The starting design is a 63-residue minibinder that lays two helices against strands, a helix and nearby loops of its target, a zeta toxin family protein from Pseudomonadota.

Target: MSRKIIIIAGPNGAGKTTFARVFLPEEAQCPRFINADLIAAGLSPFAPEAEAFKAGRLMLSEIASCTEKGESFGFETTLSGLGYLRQIQAWRERGYHVALFFLSLPTPELAIVRVAARVRQGGHNIAEDVIRRRFAAGIRHFPQHYRYAVDAWALYDNSGPSPVLLEWGEN

Starting binder: QISRKERKSRATFEIFFGVQMKQAKFLLKQLKSSKKSKKSRKKLLRQYLQILKFIIEFLRKFR

This is the structural model for those sequences.
């Protein structure tokens, strides 16, 4: 039984948390599934955007704890940065199988609408310009870098009521 | 003895096949359990058939 890391990626509002909860099988469900947005909300329920970088640091600390113990884990990310590339290489060298699910949306406007709907339900707000920047970065970073860095990847269109698999591969 | 490439492929199979099966069950439940418009039912059926196509292709690759 191989140790595994599950990365659920995509723009804000893409449905990453729901995908992890509803569509991952028991073989892929990790004892720890780390979400920086939920950490930020826990740190400051009324103004979680102020705690975003603290939440990111705590998320990285949790990941380090899992790898030190040799445990499987999963996390959510927009892939707006390239910082996970070195981490993925290190995890694969330690014997982890790294699988990446990228949940795409057709436009940043849909992401903005979905985040706004989440905020109306009491969720964390994210500024439109941040959503647009992360959307653009992740959509470039996944096909240019991350799809080649992981052991396996799958690309979904998550604009509808159920994710639609567009493409998948292995490295 | 199983090669590193074969171990990686088996791990990929376990995860991705499991996701496809969960999606198929989800869509089938949606088709069975509700009064849906004709348009909605058609869209769900197309998605379900697409998943079955991927499951078949996936099983052929990992045989």
């Amino acid at each position: 039984m191989s140790r595994k890391i599950i990365i659920i990626a995509g723009p804000n509002g893409a449905g990453k948390t729901t995908f992890a909860r509803v569509f991952l099988p028991e073989e892929a469900q990790c004892p720890r599934f780390i979400n920086a947005d939920l950490i930020a909300a826990g740190l400051s329920p009324f103004a979680p955007e102020a705690e975003a970088f603290k939440a990111g640091r705590l998320m990285l600390s949790e990941i380090a704890s899992c790898t030190e113990k040799g445990e499987s884990f999963g996390f959510e990310t927009t892939l707006s940065g390239l910082g996970y590339l070195r981490q993925i290489q290190a995890w694969r060298e330690r014997g982890y199988h790294v699988a990446l699910f990228f949940l795409s949306l057709p436009t940043p406007e849909l992401a903005i609408v979905r985040v706004a709907a989440r905020v109306r339900q009491g969720g964390h707000n994210i500024a439109e310009d941040v959503i647009r920047r992360r959307f653009a970065a992740g959509i470039r970073h996944f096909p240019q870098h991350y799809r080649y860095a992981v052991d396996a990847w799958a690309l979904y269109d998550n604009s509808g009521p159920s994710p639609v698999l567009l493409e998948w591969g292995e490295n | 003895q199983i090669s590193r490439k074969e171990r990686k492929s088996r791990a990929t199979f376990e995860i991705f096949f499991g996701v496809q099966m969960k999606q198929a069950k989800f869509l089938l439940k949606q088709l069975k359990s509700s009064k849906k418009s004709k348009k909605s039912r058609k869209k769900l059926l197309r998605q379900y058939l697409q998943i079955l196509k991927f499951i078949i292709e996936f099983l052929r690759k990992f045989r």

The binder's first helix sets I15, F16 and V19 around target F101, while its second brings F58, K61 and F62 against target W168. All structures and outcomes here are computed rather than measured, so real binding may differ. Each round edits the incumbent, the best design so far.

Round 1. What does G18->W + F58->L do to the starting design?

Result: It is predicted to weaken binding. In the first helix, G18 only grazes target F23 and P25, whereas tryptophan rests on P25 and E27. Leucine at 58 still meets target W168. Among other shifts, binder T12 loses its hydrogen bond to target E170, and binder I15 leaves target A28. Either edit could be responsible.

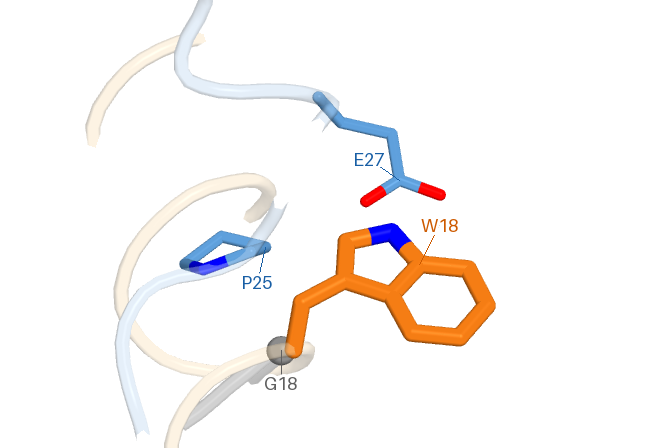
G18->W beside target P25 and E27, with the old side chain gray, the new one orange and target residues blue. Only one of the repeated predictions is pictured each time, with dashes for its possible hydrogen bonds; a bond that most other predictions lack is treated as absent in the text.

Round 2. How does F26->Y, further along the first helix, fare?

Result: Predicted affinity is about the same, and F26 stays. Either ring lies against target F23. Tyrosine gives up contact with target S162, apparently at little net cost.

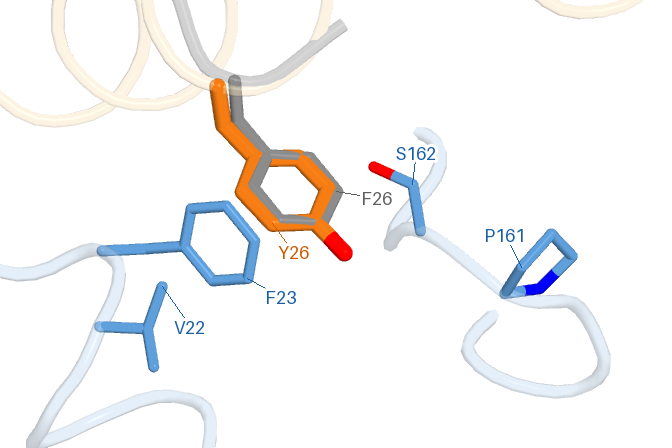
F26->Y with target V22, F23, P161 and S162.

Round 3. What follows from K61->Y, near the end of the second helix?

Result: Computed binding goes up, and this design becomes the incumbent. Lysine already leans on target W168; tyrosine keeps that contact and adds a hydrogen bond to target E170. A ring tipped with a hydroxyl plausibly suits this pairing of aromatic and acidic neighbors. Elsewhere, binder V19 reaches target F19, and binder Q20 and Q50 engage target L165.

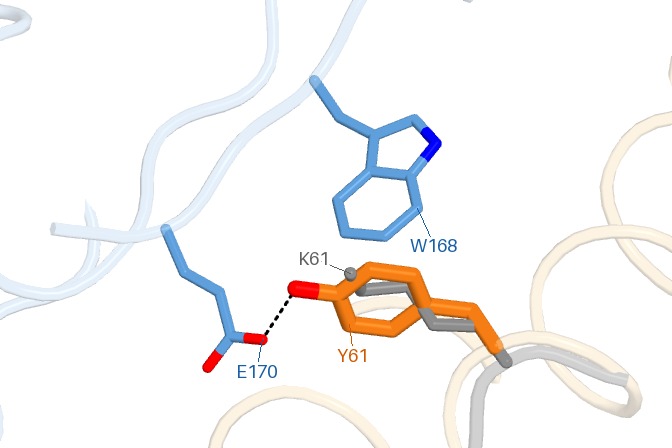
K61->Y with target W168 and E170.

Round 4. What happens nearby with F58->W + F62->L?

Result: The pair comes out far behind in the prediction. F58 touches target L165 and W168, but tryptophan keeps only W168. F62 lies against target W168 and E170, while leucine finds no lasting contact. Thinner packing along this strand may explain the drop, though neither edit is tested alone.

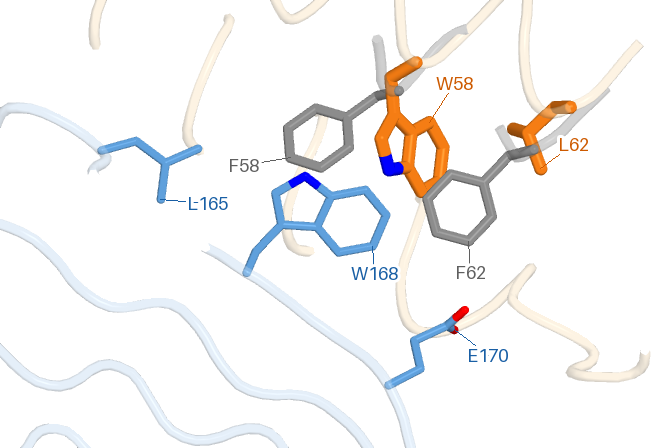
F58->W + F62->L with target L165, W168 and E170.

Round 5. How does the first helix respond to I15->Y?

Result: The edit is computed to be strongly unfavorable. Isoleucine nestles against the nonpolar target residues A28 and F101. The tyrosine variant cannot be placed reliably on the target, so there are no new contacts to read. Its long, polar-tipped ring may simply not fit.

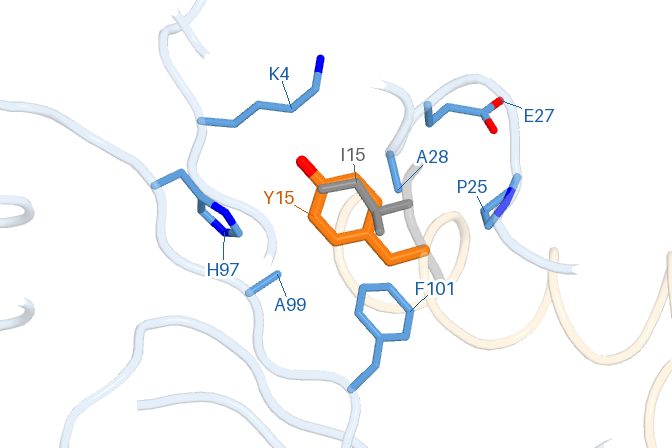
I15->Y amid target residues including A28, H97, A99 and F101.

Round 6. What comes of A11->I + Q47->N, one edit in each helix?

Result: Predicted affinity increases, and both edits join Y61 in the incumbent. A11 touches only target H97, while the larger isoleucine also reaches S2 and K4, probably covering more surface. At 47, shortening the amide side chain trades packing against target V164 for a hydrogen bond to target S162. The gain could come from either edit or both.

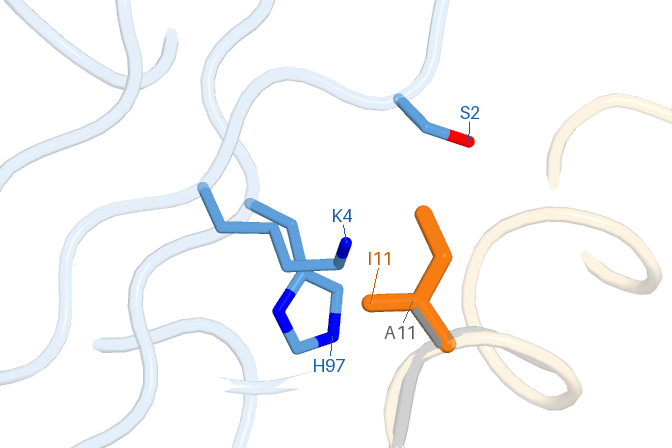
A11->I with target S2, K4 and H97.

Round 7. What is the effect of R63->Q at the binder's tail?

Result: Computed binding hardly moves, and R63 stays. Neither side chain holds a contact with the target, which may be why removing the charge matters little.

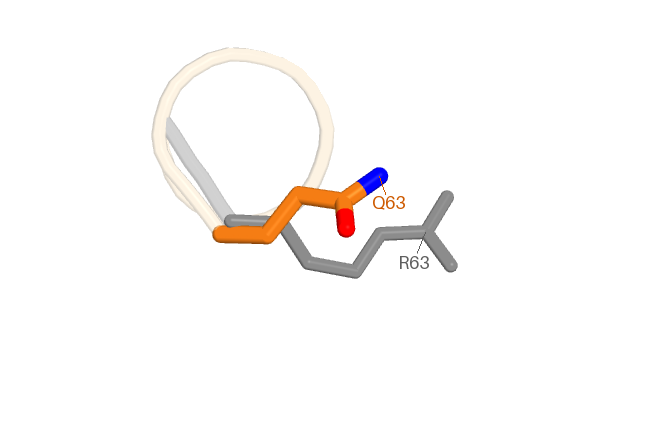
R63->Q, with no target residue near enough to draw.

Round 8. How does Q23->L + K43->Q compare with the incumbent?

Result: The two are about level in the prediction, so the incumbent stands. In the first helix, leucine preserves glutamine's packing against target F23 and P163 but cannot make its hydrogen bond to the P163 backbone. In the second, Q43 reaches target P161, where lysine had no stable partner.

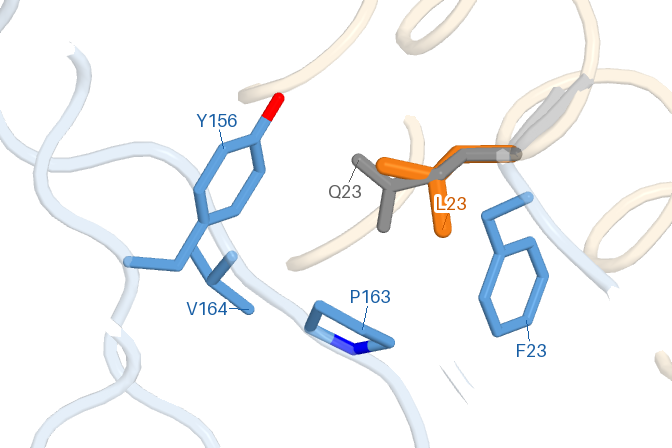
Q23->L with target F23, Y156, P163 and V164.

Round 9. What about the adjacent pair K22->N + Q23->L?

Result: Predicted binding is essentially unchanged, and neither edit is kept. K22 lies along target F23 and P25; asparagine leaves P25 but stays on F23 and hydrogen bonds to its backbone. Leucine again drops the bond to target P163, so gains and losses may roughly cancel.

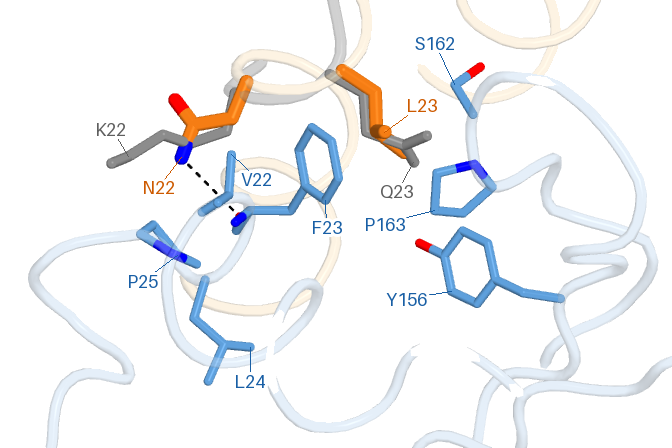
K22->N + Q23->L among target residues including F23, P25, Y156 and P163.

Round 10. What does Q23->L do alone?

Result: It is computed to be roughly neutral, and Q23 remains. Leucine sits against target F23, Y156 and P163. Nonpolar contact with these rings may make up for the missing backbone hydrogen bond.

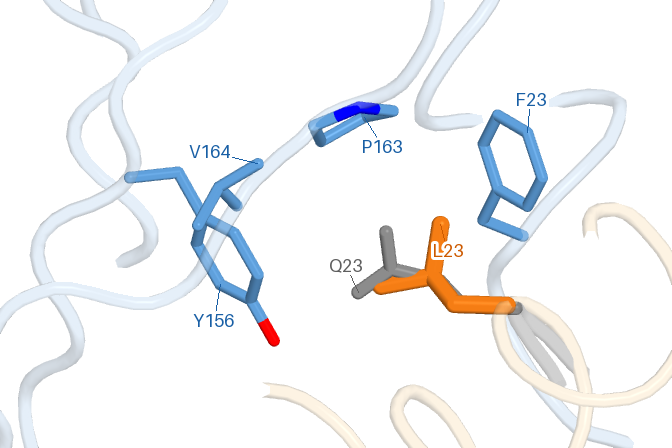
Q23->L on its own, with target F23, Y156, P163 and V164.

Round 11. Where does Q20->W, in the first helix, leave the design?

Result: Predicted affinity decreases. Like glutamine, tryptophan hydrogen bonds to target Y156 and touches L165, and it also reaches W168. However, binder E14, V19 and Q23 lose their packing on target E27, F19 and P163, respectively, even as other contacts form. The bulky ring may shift how the helix sits.

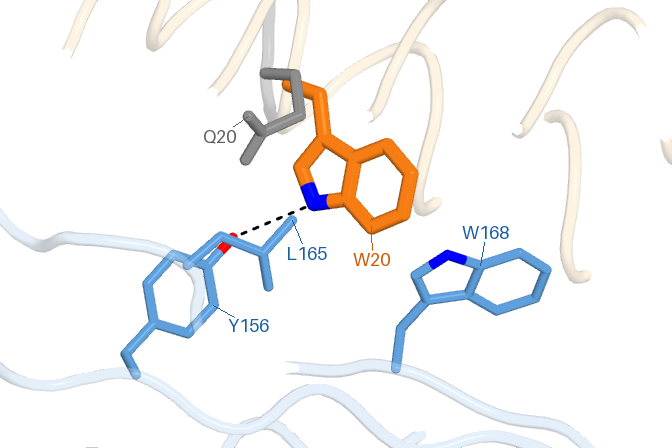
Q20->W with target Y156, L165 and W168.

Round 12. How does K22->N fare by itself?

Result: The prediction shows no clear change, and K22 is retained. Asparagine again exchanges contact with target P25 for a hydrogen bond to the backbone of target F23, seemingly an even trade.

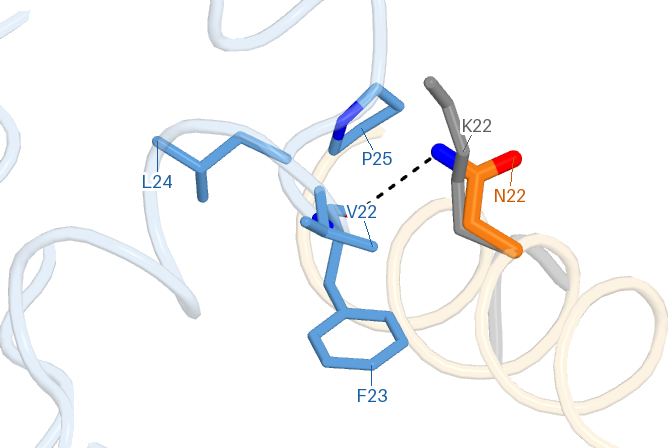
K22->N with target V22, F23, L24 and P25.

Round 13. What if F58->Y + Y61->F moves a hydroxyl from one ring to another?

Result: Computed binding goes down sharply. Both positions lose their hold on the target, 58 on L165 and W168, and 61 on W168 and E170. Binder K8 also parts from target H97. A hydroxyl may be unwelcome in the nonpolar site at 58, and phenylalanine at 61 cannot make tyrosine's hydrogen bond, but these effects cannot be separated here.

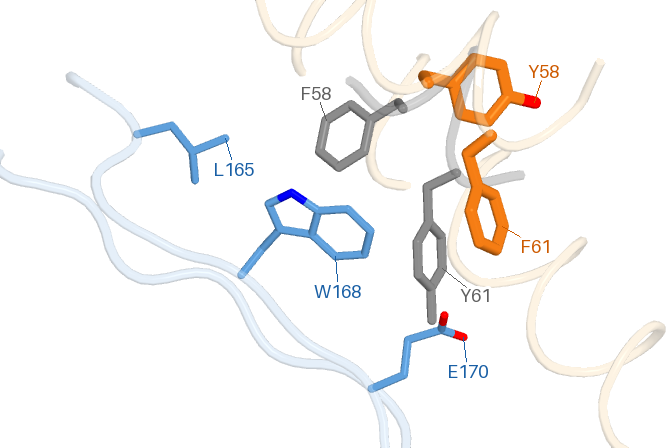
F58->Y + Y61->F with target L165, W168 and E170.

Round 14. What does Q23->L + R60->K bring?

Result: Predicted affinity stays about where it is, and the incumbent is unchanged. Leucine once more rests on target F23 and P163 without the hydrogen bond. Position 60, in the second helix, keeps its positive charge and has no regular target partner either way.

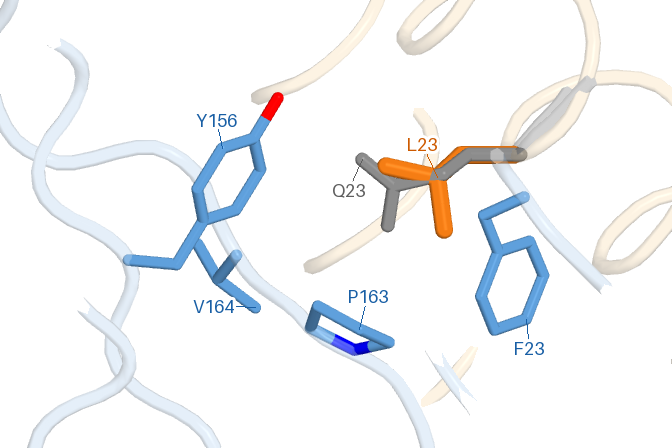
Q23->L near target F23, Y156, P163 and V164.

Round 15. How does the design take I15->A?

Result: This edit is predicted to weaken binding greatly. Alanine loses isoleucine's contact with target F101 and only brushes P25 and A28. Binder E57 also loses its hydrogen bond to target W168. Together with the tyrosine result, this suggests that position 15 needs a nonpolar side chain of intermediate size.

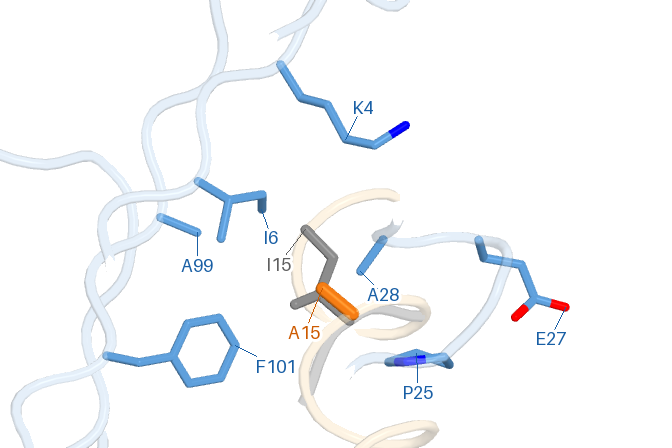
I15->A amid target residues including P25, A28 and F101.

Round 16. What happens with L27->S in the first helix?

Result: Computed binding is much the same, and L27 stays. Leucine only skims target S162 and serine makes no lasting contact, so there seems to be little to lose.

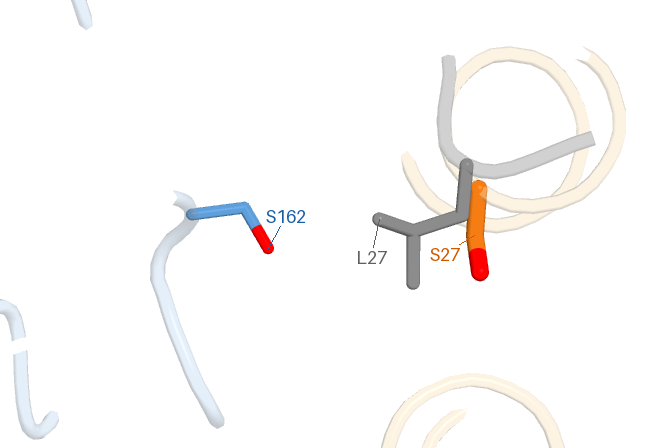
L27->S with target S162.

Round 17. How does F58->Y + F62->P turn out?

Result: Predicted affinity decreases steeply. Neither new residue keeps a steady contact, whereas the phenylalanines together cover target L165, W168 and E170. Binder Q20 also slips off target L165. Proline may disturb the helix end, and tyrosine at 58 disengages as in round 13, but neither can be blamed alone.

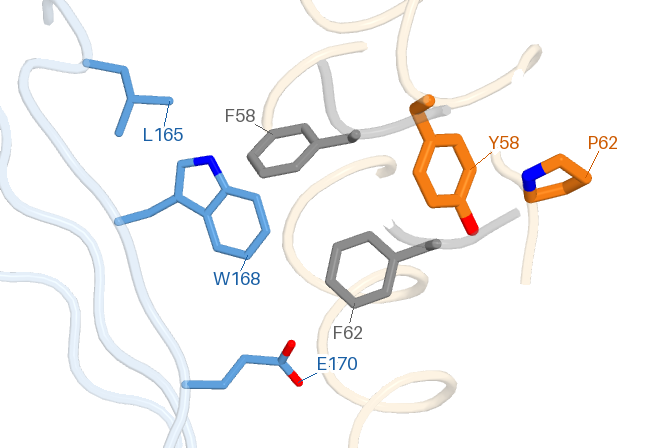
F58->Y + F62->P with target L165, W168 and E170.

The best design overall is the incumbent from round 6, carrying A11->I + Q47->N + K61->Y. It comes out far ahead of the start in the prediction, with a confidently modelled interface.

Final binder: QISRKERKSRITFEIFFGVQMKQAKFLLKQLKSSKKSKKSRKKLLRNYLQILKFIIEFLRYFR

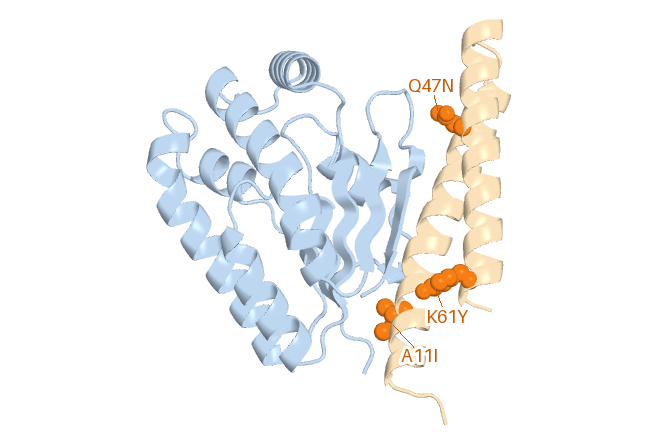
The whole final complex, with the target pale blue, the binder pale orange and side chains that differ from the start as orange spheres.

Against this target, the predictions favor a binder that covers the nonpolar patches around target F101 and W168. Binder I15, F16 and V19 cover the first, and isoleucine at 15 does far better than alanine or tyrosine. Binder F58, Y61 and F62 cover the second, with the tyrosine also hydrogen bonding to target E170. Around these patches, the predictions favor isoleucine at 11 together with asparagine at 47, and glutamine over tryptophan at 20.

Binder positions 22, 23, 26, 27, 43, 60 and 63 accept the substitutions tried with little computed effect. The predictions argue against greatly shrinking or enlarging residue 15 and against disturbing the aromatic cluster on the second helix: every variant that replaces F58 falls behind, though always alongside another edit.